The target is H-NS, a histone-like protein from Burkholderiaceae that belongs to a family of bacterial DNA-organizing proteins. Its site is a largely helical stretch in which nonpolar side chains lie between charged ones.

Target sequence: MATYKEVRTQIAQLEAEAETLRKQELDAVITEMREKIAELGITPDDLFGRRRARKPAAAAKKPREPKYQNPKTGETWTGMGRAPAWIVGKNRDRFLIQKG

The starting binder is an 80-residue minibinder: SLEWEDVDALSDDEIRRAARRARRLLRRMKRRARRSSPAAREFMALFDRFIRRYDPNDRDYYRVMKRISSAFDALAEAAQ

Folding the sequences together gives this model.
């Protein structure tokens, strides 16, 4: 016979399972959408017009690559926008990602 | 290109506003697809049915729009 606390634990477990399935389902649909894009031959211009988009950006097509990494957690930051807590007020040079 | 916020850092109100911007982008994409090609219309119809499952104020709605936009950015880069 289940107690109240046992039922609450089962609910939490089911919620965690649901979150996992939700993420998996999202990823699967995005993959399917990418396949449809390729299958149908859709280009960015078809949906966004002439947005070559990010092209000059930034030194052109370079996405904002991570410049800094927290060595304890592995988190990265591009140096742009909001600074993560692990680097605020500290010497940023210590966190620079070195290119091999 | 659409500026995508770090959705995990946004408050609920900020998510609602960001999702509203994403919804406006979706409408523009549908309008453009209507004039582009039958294939673009077919894709947008499929995508619209999928994203309709999400609450427009939900972080996942914003994440889906971000992921799809990024997929097209990757295609534009590869085509050059």
């Amino acid at each position: 016979m289940a107690t109240y606390k046992e039922v609450r634990t089962q609910i939490a477990q089911l919620e965690a399972e649901a979150e996992t399935l939700r993420k998996q389902e999202l990823d699967a649909v995005i993959t399917e959408m990418r396949e449809k894009i390729a299958e149908l031959g859709i280009t960015p211009d078809d949906l966004f017009g002439r947005r070559r988009a990010r092209k000059p950006a930034a030194a052109a097509k370079k996405p904002r690559e991570p410049k800094y990494q927290n060595p304890k957690t592995g988190e990265t930051w591009t140096g742009m926008g909001r600074a993560p807590a692990w680097i605020v007020g500290k010497n940023r040079d210590r966190f620079l990602i070195q290119k091999g | 290109s659409l500026e995508w916020e770090d959705v995990d850092a946004l408050s609920d109100d900020e998510i609602r506003r960001a999702a509203r911007r994403a919804r406006r982008l979706l409408r523009r994409m549908k309008r453009r697809a209507r004039r582009s090609s039958p294939a673009a219309r077919e894709f947008m119809a499929l995508f619209d049915r999928f994203i309709r499952r999400y609450d427009p104020n939900d972080r996942d709605y914003y994440r889906v729009m971000k992921r799809i936009s990024s997929a097209f950015d990757a295609l534009a880069e590869a085509a050059q």

All structures and outcomes here are computed predictions, untested by experiment. Each design is compared with the template, the best design so far, which is initially the starting binder. Residues written as a letter and number belong to the target unless assigned to the binder.

The first design has three replacements: L to R at position 2, R to A at 32 and L to F at 46. It scores below the template, and no reliable binding pose emerges. Alanine cannot match the reach of the arginine in helix 2, which lies against L47, F48 and G49, but the changes are not tested separately.

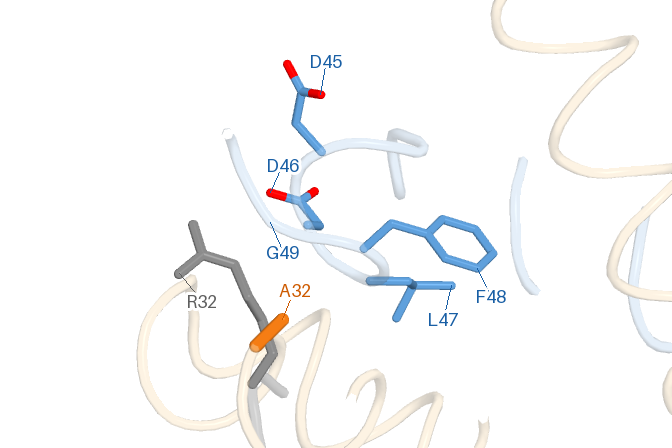
R to A at binder position 32 beside target L47, F48 and G49, with the old side chain gray, the new one orange and target residues blue. Each close-up shows one of several predicted models, with close polar atoms joined by dashes; some don't hold up in repeat predictions, and the text doesn't count them.

Replacing L with W at position 25, Y with F at 54 and F with I at 72 is disfavored by the calculation and leaves the pose uncertain. The binder's L25 meets F48, while its F72, in helix 4, fills a pocket lined by I37, I42, T43, P44, L47 and F48. Isoleucine may fill that space less well.

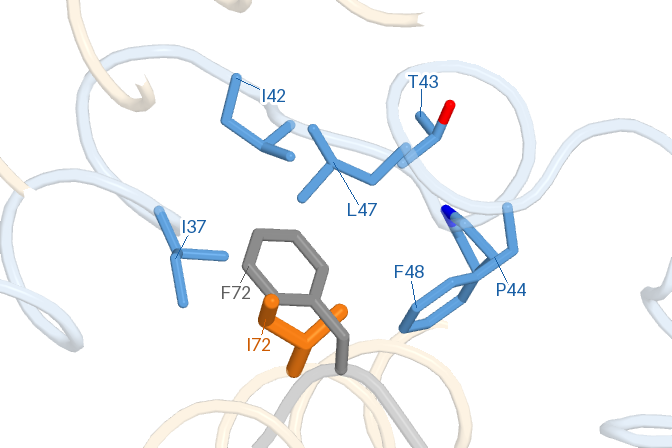
F to I at position 72, among target I37, I42, T43, P44, L47 and F48.

M to E at position 44, D to E at 58 and L to I at 75 are together predicted to destabilize the complex greatly. No dependable pose remains. Possible causes are a charge where methionine touched L47 and a changed shape where leucine met I37 and P44.

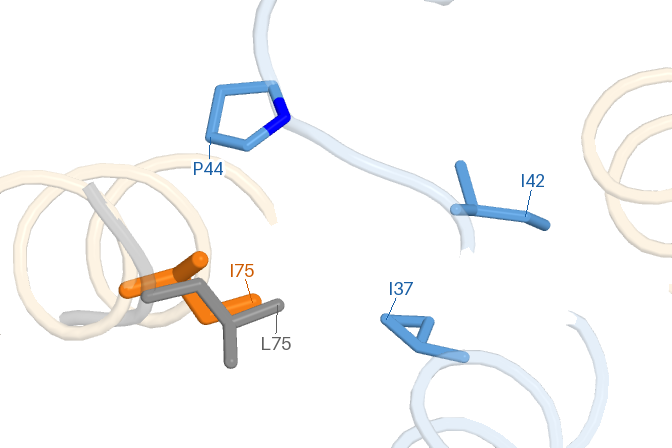
L to I at position 75, overlaid on the template's pose near target I37, I42 and P44.

A design with D to S at position 60, R to P at 67 and F to Y at 72 scores far below the template, with its placement unresolved. It removes the side chains that form salt bridges to R22 and D27, and proline is likely to distort helix 4.

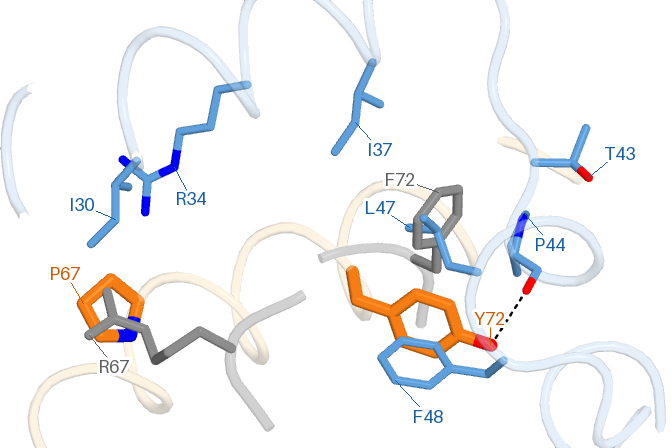
F to Y at position 72 and R to P at 67, with target I30, R34, I37 and F48.

The calculation favors the combination of F to H at position 50, Y to L at 54 and D to E at 73. Histidine gives up phenylalanine's contact with L26 but keeps V29 and adds a hydrogen bond to E32. Leucine rests on L26, which tyrosine only grazed, and the longer glutamate forms a salt bridge with R52. The binder's W4 also settles against K23 and L26. Any of these may contribute, and all three replacements enter the template.

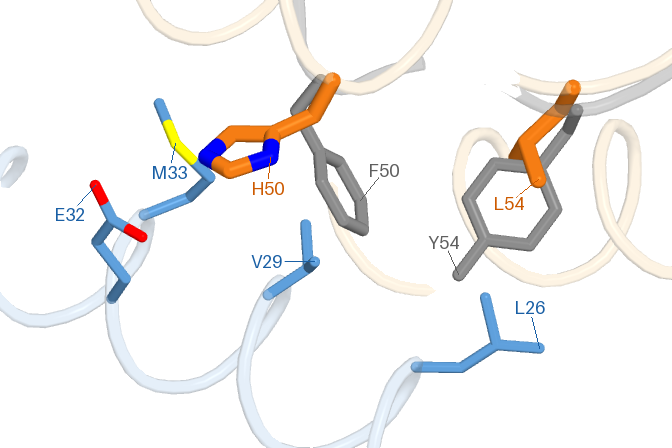
F to H at position 50 and Y to L at 54, with the old binder overlaid on the new pose near target L26, V29 and E32.

With E to W at position 77, the design scores level with the template and is not adopted. Glutamate only brushes K55 and tryptophan finds no lasting partner, suggesting that this position lies outside the working interface.

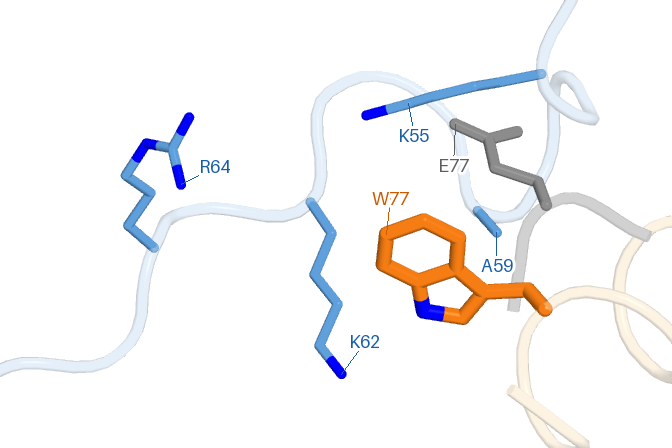
E to W at position 77, with target K55, A59, K62 and R64.

R to Y at position 32, A to M at 40 and D to E at 60 are strongly disfavored by the calculation, which finds no convincing pose. The old arginine lies along L47 to G49, the alanine sits close to I42, D46 and L47, and the aspartate pairs with R22. Each new side chain could disturb that fit.

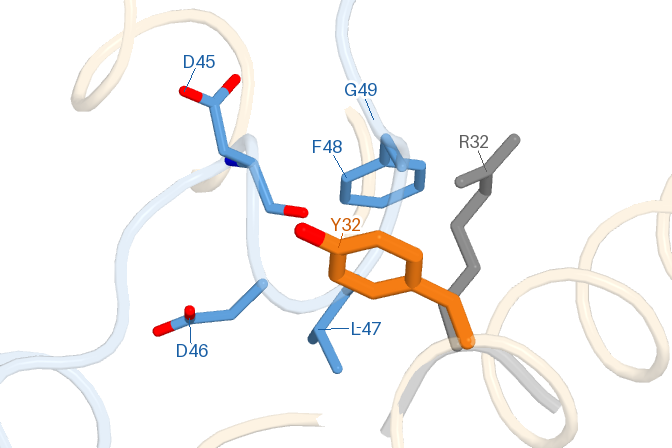
R to Y at position 32, overlaid on the template's pose beside target D45 through G49.

Made alone, F to Y at position 72 is predicted to destabilize the complex severely. The ring keeps all its neighbors and even gains a hydrogen bond to the T43 backbone, although the binder's E42 loses touch with L40. The contacts do not readily explain so large a penalty. Burying a hydroxyl in a mostly nonpolar pocket may cost more than the bond repays.

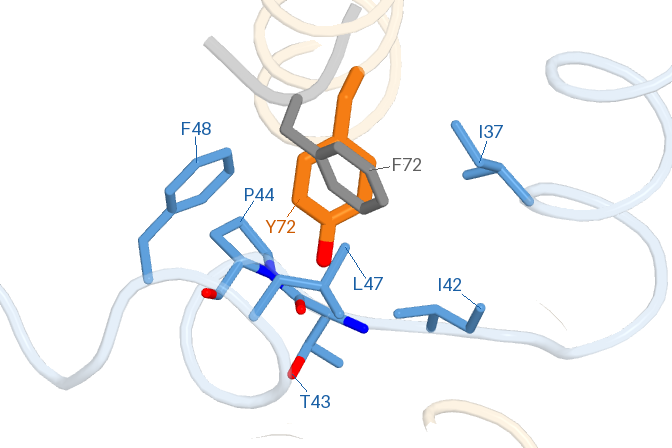
F to Y at position 72, among target I37, I42, T43, P44, L47 and F48.

A to I at position 40 scores far below the template and yields no trustworthy pose. Alanine in helix 3 just reaches I42, D46 and L47. Since the design with methionine here also fared badly, there is probably little room for a larger side chain.

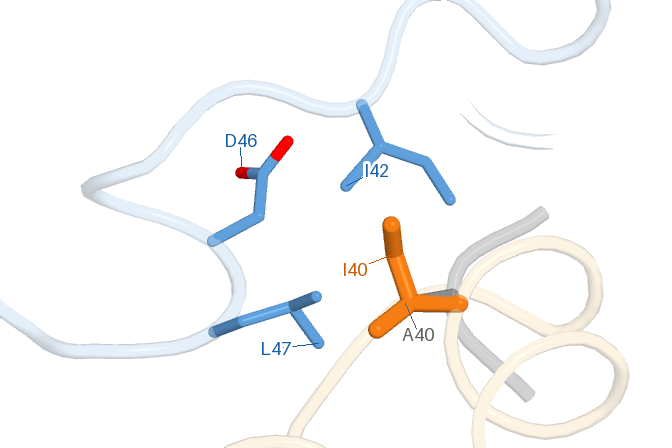
A to I at position 40, beside target I42, D46 and L47.

The calculation heavily disfavors L to Y at position 54 combined with V to A at 64 and R to K at 67. The binder shifts, tyrosine retains little of leucine's hold on L26, and alanine loses valine's contact with I30. Lysine lies on L26 and I30 without arginine's salt bridge to D27. The binder's W4 and D60 also leave L26, so looser packing there is a plausible cause.

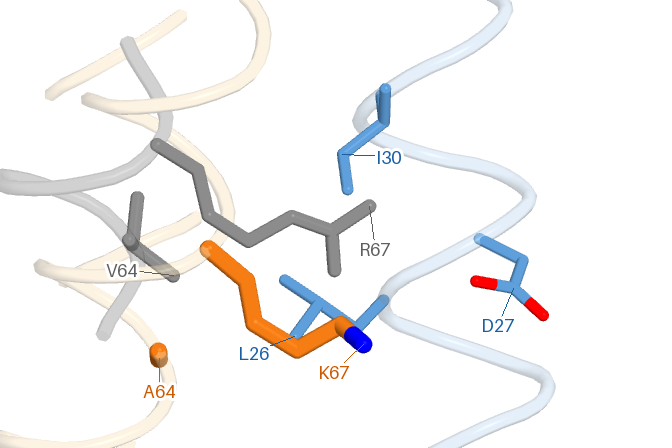
R to K at position 67 and V to A at 64, near target L26, D27 and I30.

A to G at position 33, E to L at 42 and F to L at 43 bring a large predicted destabilization and an ill-defined pose. The binder's F43 spans M33, K36, I37, I42 and L47, a surface leucine may be too small to cover. Glycine could also weaken helix 2.

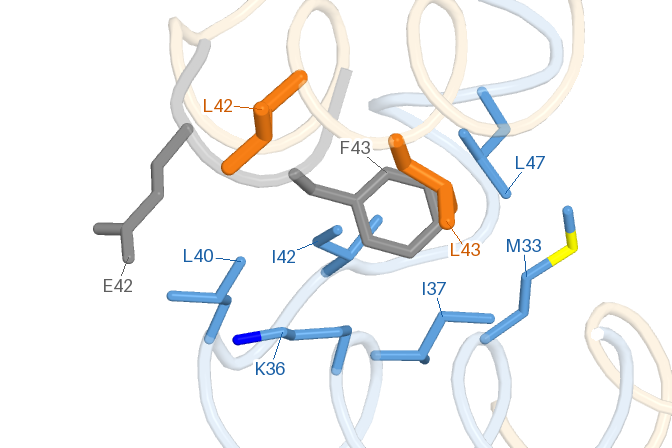
F to L at position 43 and E to L at 42, with target M33, K36, I37, L40, I42 and L47.

Three replacements with aspartate, W to D at position 4, R to D at 32 and Q to D at 80, score below the template. Position 4 loses K23 and L26, and position 80 loses K55. At 32, a hydrogen bond to the G49 backbone replaces the packing along L47 to G49, apparently too little to offset the losses.

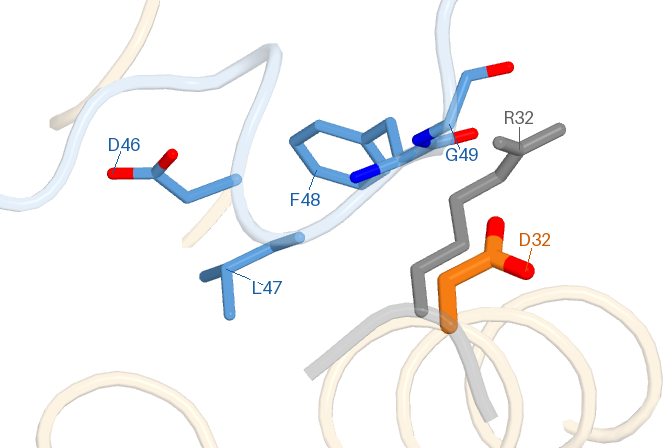
R to D at position 32, beside target D46, L47, F48 and G49.

R to A at position 32, F to W at 43 and R to E at 67 leave predicted stability about unchanged, and the template stays. Alanine keeps only L47, and glutamate keeps I30 but loses the bridge to D27. Tryptophan preserves phenylalanine's contacts and adds a hydrogen bond to the M33 backbone. Neither arginine seems indispensable in this combination.

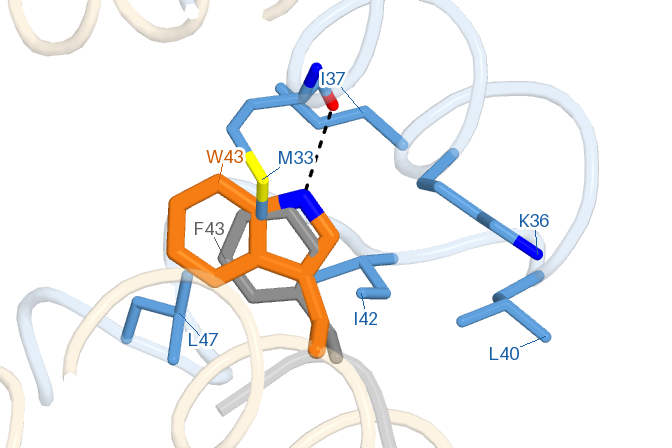
F to W at position 43, among target M33, K36, I37, L40, I42 and L47.

M to F at position 29 is sharply disfavored by the calculation, and the pose becomes unreliable. Methionine in helix 2 fits against L47 and F48. A rigid ring, though also nonpolar, may be unable to follow the same contour.

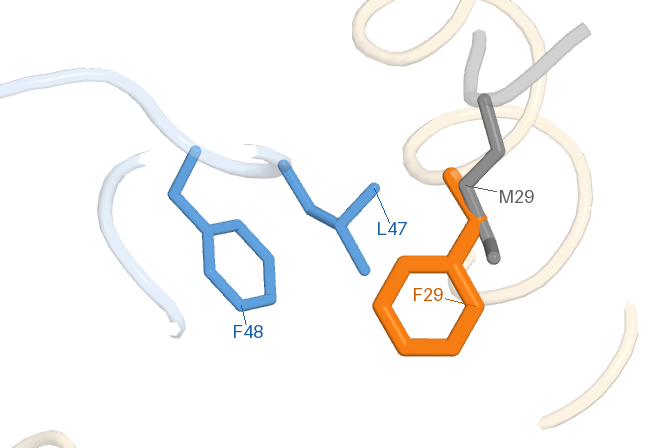
M to F at position 29, beside target L47 and F48.

S to A at position 1, M to V at 29 and Q to D at 80 together score far below the template, again without a settled pose. Short, branched valine may not reach L47 and F48 as methionine does, though the terminal replacements, near D27 and K55, could share responsibility.

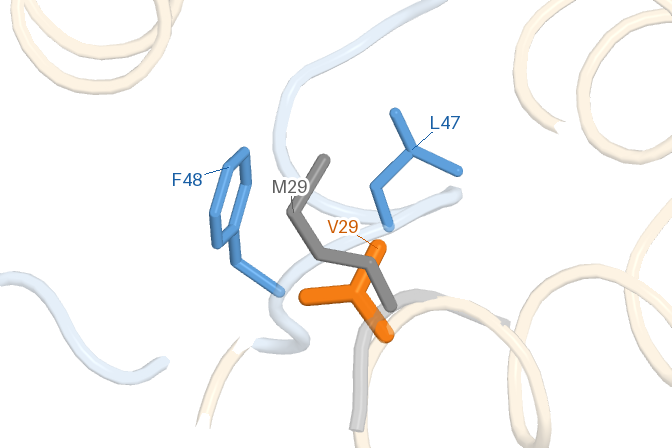
M to V at position 29, overlaid on the template's pose near target L47 and F48.

R to Y at position 63 is predicted to stabilize the complex greatly. Arginine in helix 4 holds a positive charge close to R22, whereas tyrosine hydrogen-bonds to D27 and lies against I30. Elsewhere, the binder's D8 gains a salt bridge to K23 and its V64 regains L26. The likely benefit is relief of repulsion, together with a side chain suited to both polar and nonpolar neighbors. This design becomes the template.

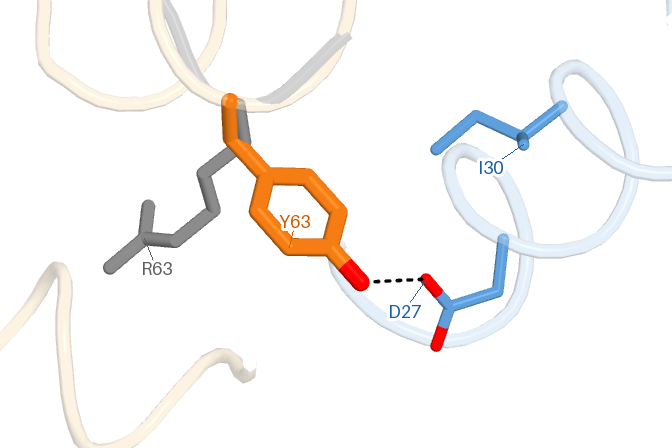
R to Y at position 63, with the old binder overlaid on the new pose beside target D27 and I30.

A design carrying A to S at position 33, F to I at 43 and V to F at 64 falls far below the new template in score. Serine changes little, while isoleucine trades M33 for L40. The ring at 64 adds V29 and M33 to valine's contacts, but the binder's E42, L46 and L54 lose theirs. Added bulk in one place may unseat packing in another.

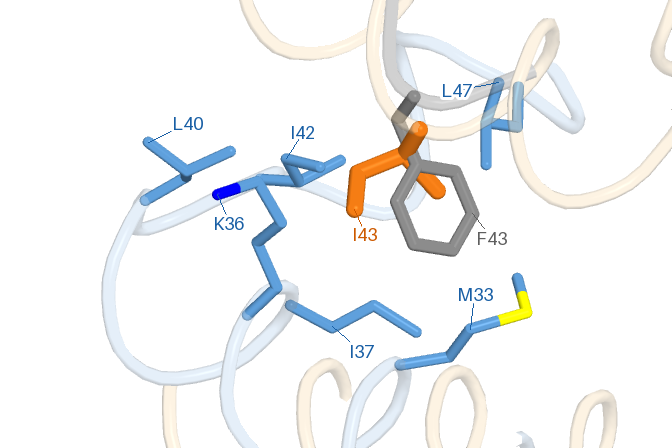
F to I at position 43, among target M33, K36, I37, L40, I42 and L47.

E to V at position 14, A to L at 33 and S to H at 36 are strongly disfavored by the calculation. Valine loses glutamate's contact with W86, leucine presses on D46, and histidine lacks serine's hydrogen bond to the D46 backbone. The binder's R32 and M44 both leave L47, which suggests crowding beside this turn of the target.

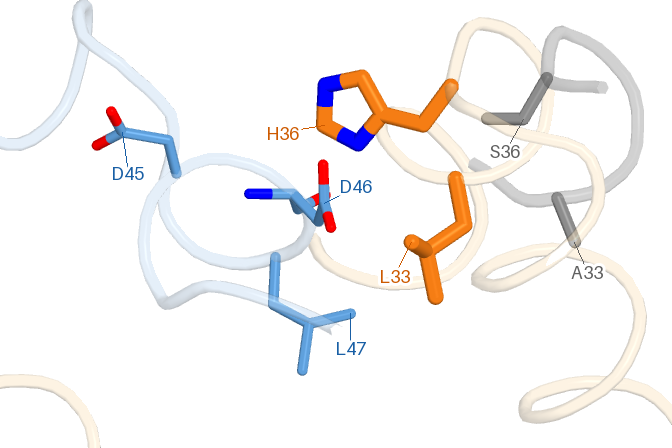
A to L at position 33 and S to H at 36, beside target D45, D46 and L47.

On its own, F to W at position 43 scores about the same as the template and is not retained. Tryptophan adds L40 and the hydrogen bond to the M33 backbone, but the binder's M44 loses L47 and its I68 loses I30 and M33. The gains and losses appear to cancel.

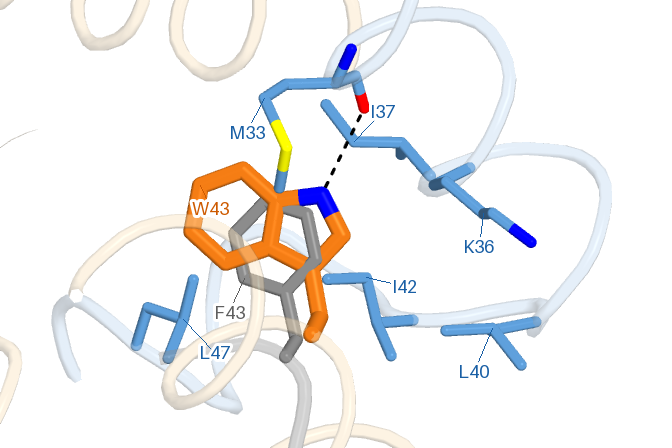
F to W at position 43, with target M33, K36, I37, L40, I42 and L47.

The best design overall combines F to H at position 50, Y to L at 54, R to Y at 63 and D to E at 73. It scores far above the starting binder and has a confidently predicted interface, although the polar contacts first seen at positions 50 and 73 are absent from its final model.

Final sequence: SLEWEDVDALSDDEIRRAARRARRLLRRMKRRARRSSPAAREFMALFDRHIRRLDPNDRDYYYVMKRISSAFEALAEAAQ

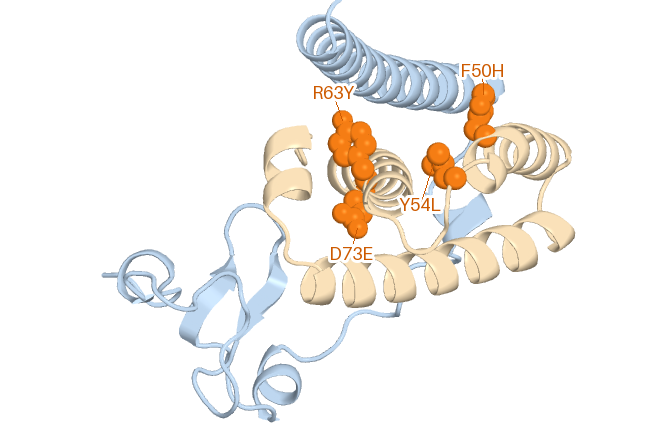
The whole final complex, with the target pale blue, the binder pale orange and side chains that differ from the start as orange spheres.

The predictions favor a binder that closely covers the target's nonpolar strip from L26 to F48. They prefer phenylalanine at binder position 72, an aromatic ring at 43, methionine at 29 and alanine at 40. Tyrosine at 63, facing D27 and I30, gives the clearest single gain. With less certainty, because they changed only in groups, the results support leucine at 54, valine at 64, small residues at 33 and 36, and aspartate at 60 opposite R22. They argue against positive charge at 63, a hydroxyl on the ring at 72 and extra bulk beside D46 and L47, and show that an added hydrogen bond need not improve predicted binding.